The target is a DUF465 domain-containing protein from a Myxococcota bacterium.

Target sequence: MSELLKSELEEKLQVLKIEHQALDKRLIELEKHLSMTTEEQMEAARLKKQKLRKKDEMSIIKDKLKQIEPES

Starting nanobody, numbered sequentially along the chain: QVQLVETGGGLVQTGGSLRLSCKASGRYFRYLVMGWFRQAPGKERDFVAKISKGDGSTTYADSVKGRFTISRDNASNMVYLLMNNLKPEDTAVYYCAASPIYDPLTIYERYYDYWGQGTQVTVSS

Modelled complex:
């Protein structure tokens, strides 16, 4: 596996981590509201979908990186 | 951490043009949504324009459509706001901002994690 491919996977993983953390932060802020409006409920649903997708994408990248890293 | 520094503000006559620049630090610039906001005296900070991280699609506030153009140069970590046909109501401090989240929600300032210090634009009659 080339150093370029490993570097690309590591970069994608870091970007996904940053995106996931930002989505999580916004959900926490929304969920501080005592009662969410309909618009806020739709926003939260969008963010939860995006957060789940980023987590799934990170899992795929982590598995690919395990395939190219030596283990002892 | 992303640091943002705006330049290019100043005094300009009504109908004039000005180009704002924003230099970003950091190696993940191309994965950020970049935006411009402005705050007039005594007003809340308002959305002006944003440019996506992917295909570079743009969104503008209705009040600036057709007059302002946002662009980015990922090689130099620069974002630009070209402002044409300026009006006195465009007078404000202009802020460059960045968000890792791509979504229609990034017209709201609460979704931007990184902010510059602002540059003053004053449009005289």
């Amino acid at each position: 596996m080339s150093e370029l491919l490993k570097s690309e996977l590591e970069e994608k993983l870091q970007v996904l981590k940053i995106e996931h953390q930002a989505l999580d932060k916004r959900l926490i802020e929304l969920e501080k509201h005592l009662s969410m409006t309909t618009e806020e409920q739709m926003e939260a649903a969008r963010l939860k979908k995006q957060k789940l997708r980023k987590k799934d994408e990170m899992s795929i990248i982590k598995d690919k990186l395990k395939q190219i890293e030596p283990e002892s | 951490q992303v640091q943002l520094v705006e330049t290019g503000g100043g005094l300009v006559q009504t109908g004039g043009s000005l180009r704002l620049s924003c230099k970003a630090s950091g190696r993940y610039f191309r994965y950020l949504v970049m935006g411009w906001f402005r705050q007039a005296p005594g007003k809340e900070r308002d959305f002006v324009a944003k440019i996506s991280k992917g295909d570079g699609s743009t969104t503008y506030a209705d009040s600036v459509k057709g007059r302002f153009t946002i662009s980015r140069d990922n090689a130099s970590n620069m974002v630009y706001l070209l402002m044409n046909n300026l009006k006195p109501e465009d007078t404000a401090v202009y802020y460059c901002a960045a968000s890792p989240i791509y979504d229609p929600l990034t017209i709201y300032e609460r979704y931007y994690d990184y902010w510059g210090q602002g540059t003053q634009v004053t449009v005289s009659s």

Structures and outcomes here are all computed, so every statement about binding is a prediction rather than a measurement.

Problem 1. How does the starting nanobody respond to R30D in CDR1 together with P104Y in CDR3?

Solution. It ranks lower. R30 forms a salt bridge with target E11, and P104 grazes target R46; the variant cannot be placed reliably. Aspartate may repel E11, but this trial cannot separate the two changes.

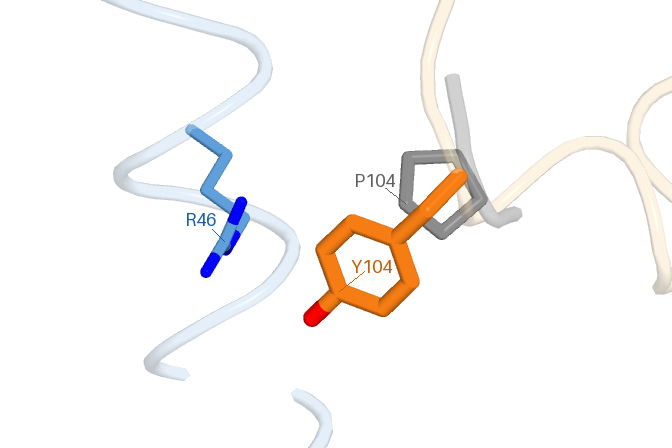
P104Y beside target R46, with the old side chain gray, the new one orange and target residues blue. Dashes in these pictures mark polar contacts in a single prediction; only those that persist from model to model count as bonds in the text.

Problem 2. What does D113L in CDR3 do?

Solution. The design ranks lower. D113 pairs with target K25 and R26, and with leucine the pose becomes uncertain. A neutral, greasy side chain probably suits this positive patch poorly.

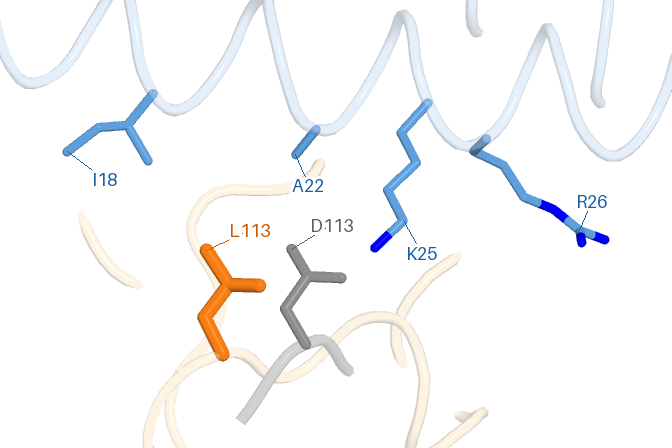
D113L with target I18, A22, K25 and R26.

Problem 3. How does Y31R in CDR1 fare?

Solution. It ranks below the parent. Y31 hydrogen-bonds to target E11 and rests against E11 and V15. Arginine could in principle pair with the glutamate, yet no dependable pose emerges, suggesting that the ring matters more than an added charge.

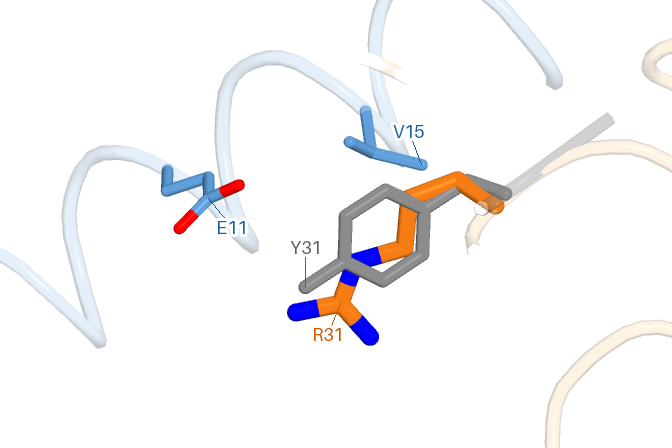
Y31R with target E11 and V15.

Problem 4. What follows from Y31F/Y111V?

Solution. A lower rank follows, with no trustworthy pose. Phenylalanine lacks the hydroxyl that Y31 offers target E11. In CDR3, Y111 lies against target R26 and E43 and hydrogen-bonds to E43, which the short, nonpolar valine is unlikely to reproduce. Either change could be responsible.

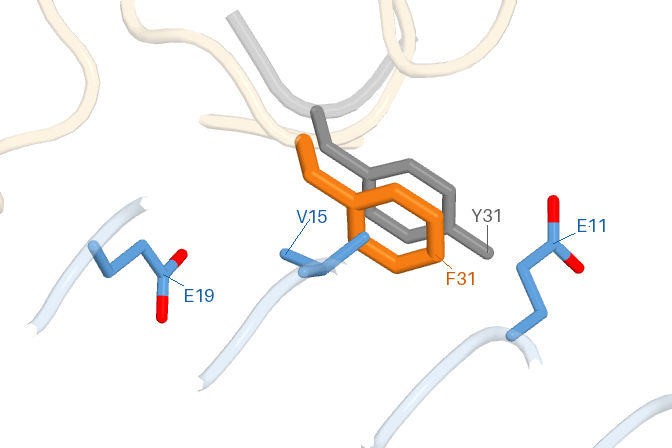
Y31F with target E11, V15 and E19.

Problem 5. Where does Y28M/Y112R rank?

Solution. It ranks lower. Y28 in CDR1 covers target Q14, V15 and I18, while Y112 in CDR3 only brushes target R26. The new complex is too uncertain to read. Losing a flat ring or putting arginine near arginine might each hurt.

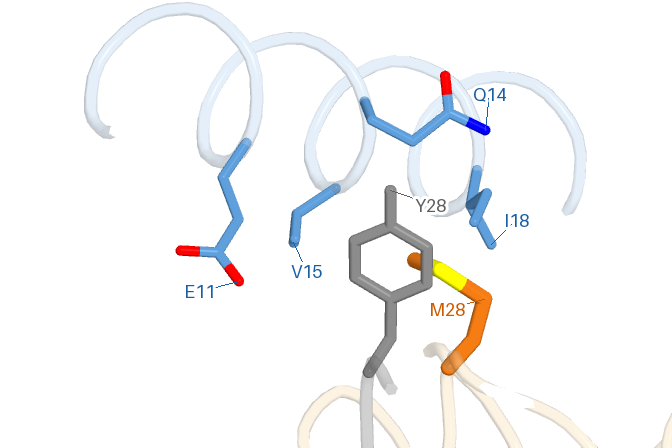
Y28M with target E11, Q14, V15 and I18.

Problem 6. What is the effect of R30K/Y111W?

Solution. The rank is about unchanged, and the parent stays. K30 keeps the charge, but the salt bridge to target E11 fades to a slight touch. W111 lies against target E43 and L47, giving up tyrosine's R26 contact and E43 hydrogen bond. The new hydrophobic contact may offset these losses.

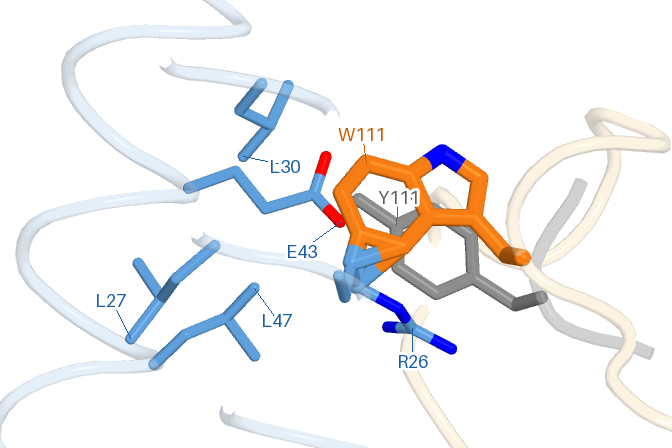
Y111W with target R26, L27, L30, E43 and L47.

Problem 7. What happens with G54S in CDR2 and Y102D in CDR3?

Solution. The pair ranks higher and becomes the parent. Nanobody position 54 makes no lasting target contact before or after, and D102 loses the faint contact of Y102 with target Q50. The contacts do not explain the gain.

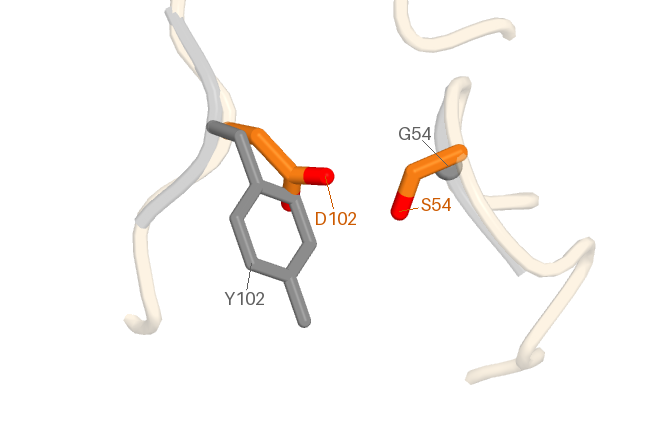
Y102D and G54S, with no target residue close enough to draw.

Problem 8. How does Y28T/I101M compare with this parent?

Solution. It ranks far lower, and its placement is unreliable. Y28 spans target E11, Q14, V15 and I18, and I101 in CDR3 sits against target A22 and L23. Threonine offers less surface and methionine is more flexible than isoleucine, so both hydrophobic contacts may suffer.

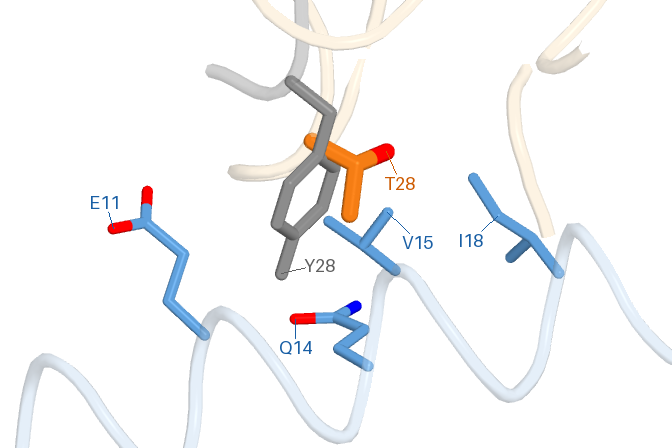
Y28T with target E11, Q14, V15 and I18.

Problem 9. What does R27I in CDR1 do?

Solution. The variant ranks level with the parent and is not kept. R27 forms a salt bridge with target E11, whereas isoleucine makes no consistent contact. The bridge appears dispensable, perhaps because nanobody R30 and Y31 also engage E11.

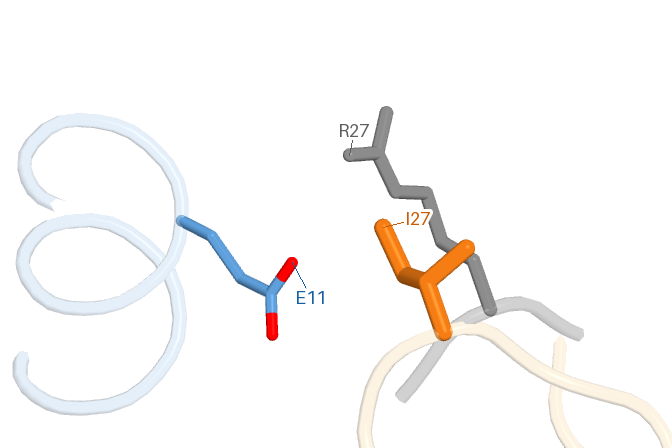
R27I with target E11.

Problem 10. How does K53L in CDR2 turn out?

Solution. It ranks far lower. K53 forms a salt bridge with target E19, and the leucine variant has no convincing pose. Beyond removing the charge, the change puts a bulky hydrophobic group beside a carboxylate, which may be the greater difficulty.

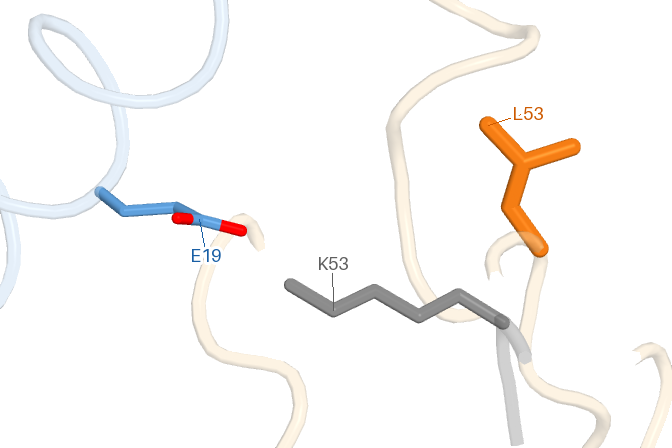
K53L with target E19.

Problem 11. What comes of P100D in CDR3?

Solution. The design ranks much lower and cannot be positioned with confidence. P100 nestles against target I18, E19 and A22. Aspartate would bring negative charge next to E19 and onto a partly hydrophobic surface, a likely mismatch.

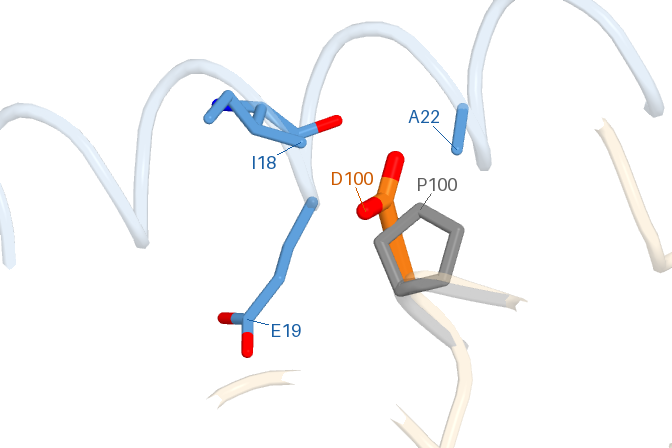
P100D, laid onto the parent's pose, with target I18, E19 and A22.

Problem 12. How does Y31F/D103S fare?

Solution. It ranks lower. F31 still lies against target E11 and V15 but loses the hydrogen bond. In CDR3, D103 had a salt bridge to target R46 and a hydrogen bond to Q50; S103 instead hydrogen-bonds to target R26 and E43 as the pose shifts. Nanobody S99 and the I101 backbone also bond to R26, while Y111 loses its bond to E43. With so much rearranged, neither change can be singled out.

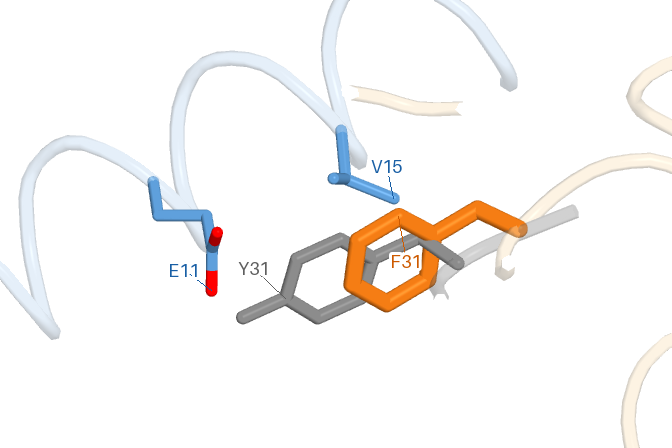
Y31F with target E11 and V15.

Problem 13. What is the result of P100H/L105D, both in CDR3?

Solution. This pair ranks far higher and is carried forward. H100 keeps proline's contacts with target I18 and E19, though not A22. L105 lay against target E43; D105 sits near that like charge but forms a salt bridge with target R46. Nearby, the nanobody's D102 backbone bonds to target Q50, and P104 settles against R46. The new bridge and a better-seated loop plausibly help, though neither change is tested alone.

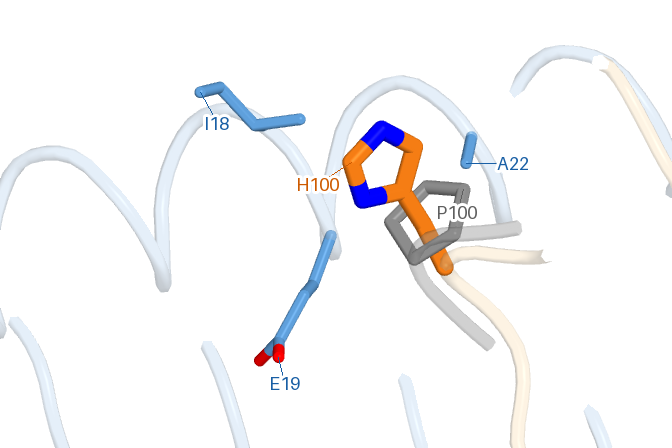
P100H with target I18, E19 and A22.

Problem 14. Where does R30W/Y111Q stand?

Solution. It ranks far below the new parent. W30 hardly reaches target E11, where arginine made a salt bridge. Q111 keeps the contact with target R26 and the hydrogen bond to E43, and adds a backbone bond to R26, but no longer lies against E43. Nanobody Y31 also loses target E11, and H100 loses E19, so a loosened hold on that helix may be the cause.

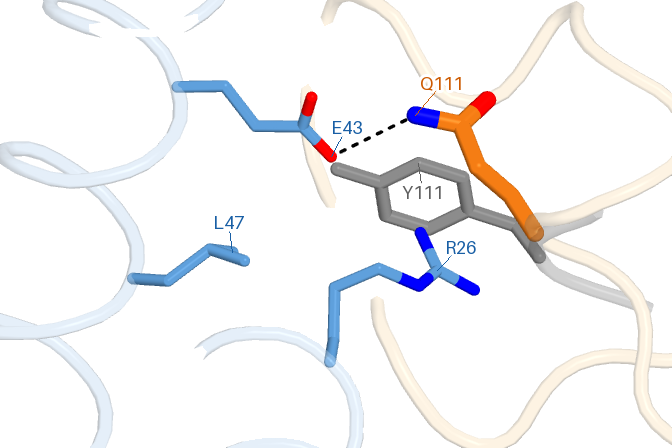
Y111Q with target R26, E43 and L47.

Problem 15. What happens with Y28K/Y111G?

Solution. The rank is far lower, and no clear pose remains. Lysine replaces the ring covering target E11, Q14, V15 and I18, while glycine removes the side chain that meets target R26 and E43. Losing both broad aromatic surfaces is probably costly, in unknown shares.

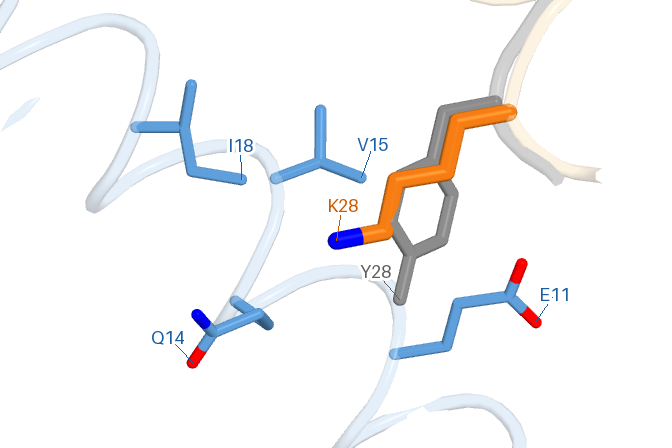
Y28K with target E11, Q14, V15 and I18.

Problem 16. How does H100L/R110F in CDR3 compare?

Solution. It ranks lower. L100 touches target I18 and A22, where histidine touched I18 and E19. F110 stays against target R26 and removes arginine's like-charge pairing there, but forfeits the salt bridge to target E43. The lost contacts with the two glutamates may outweigh that relief.

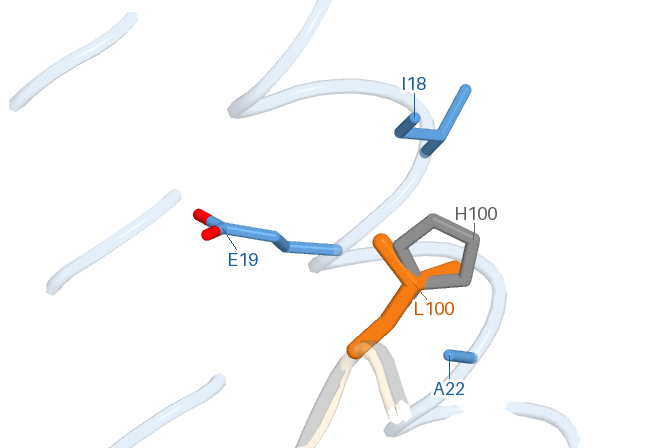
H100L with target I18, E19 and A22.

Problem 17. What does D103S do alone?

Solution. It ranks higher and becomes the parent. Serine gives up the salt bridge to target R46, the contact with L47 and the hydrogen bond to Q50, which it now only skims. Elsewhere, nanobody I101 meets target R26, Y111 meets L47, and D113 pairs with K25. With nanobody D105 already engaging R46, a smaller, neutral residue may let the loop settle. Trial 12 included this change, but with Y31F and without H100 and D105.

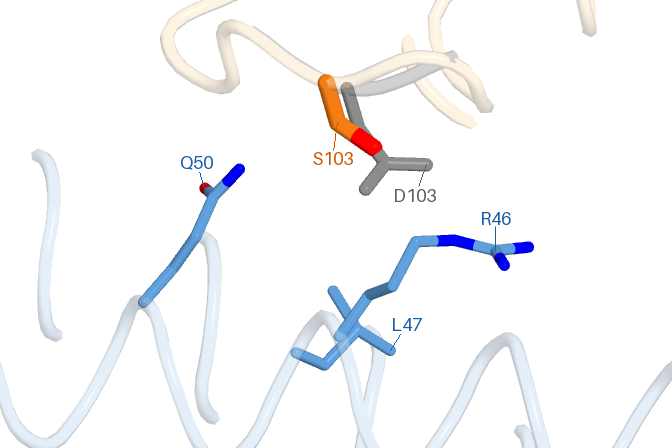
D103S with target R46, L47 and Q50.

Problem 18. What is the effect of K53S?

Solution. The rank holds about steady, and the parent stays. Serine makes no stable contact, losing both the salt bridge to target E19 and an unfavorable approach to target K54, which may cancel out. The bridge is therefore not essential in this parent. The drop with K53L may reflect leucine itself or the earlier parent.

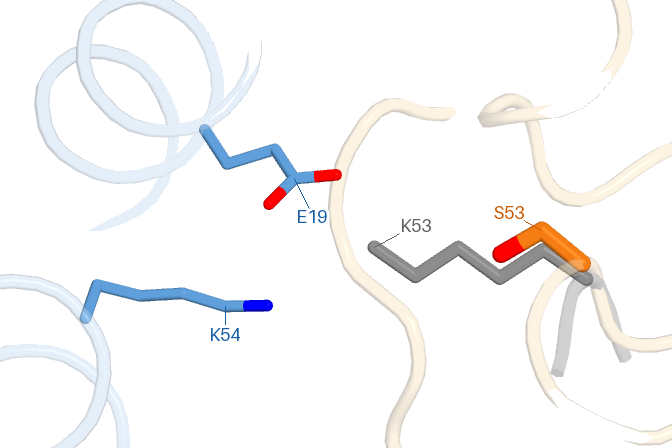
K53S with target E19 and K54.

The best design overall comes from trial 17 and carries G54S/P100H/Y102D/D103S/L105D. It ranks far higher than the start, with a confidently predicted interface.

Final sequence: QVQLVETGGGLVQTGGSLRLSCKASGRYFRYLVMGWFRQAPGKERDFVAKISKSDGSTTYADSVKGRFTISRDNASNMVYLLMNNLKPEDTAVYYCAASHIDSPDTIYERYYDYWGQGTQVTVSS

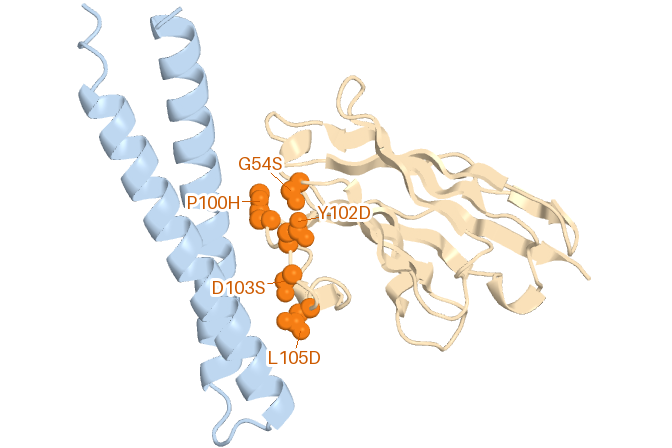
The final complex, with the target pale blue, the nanobody pale orange and the changed side chains as orange spheres.

Against this helical target, the predictions favor aromatic and hydrophobic contacts bordered by complementary charges. In CDR1, they favor tyrosines at 28 and 31 over target E11, V15 and I18, and a positive residue at 30 near E11. In CDR3, the preferred design has H100 against target I18 and E19, I101 against A22, L23 and R26, and a large aromatic at 111 by E43 and L47. Nanobody D105, R110 and D113 pair with target R46, E43 and K25, respectively, and with D105 present, serine is favored over aspartate at 103. Several of these preferences rest on paired changes and are less certain.

The nanobody's salt bridges from positions 27 and 53 appear optional. The predictions disfavor leucine at 53 or 113, aspartate at 100, arginine at 31, and combinations that strip the rings from 28 or 111.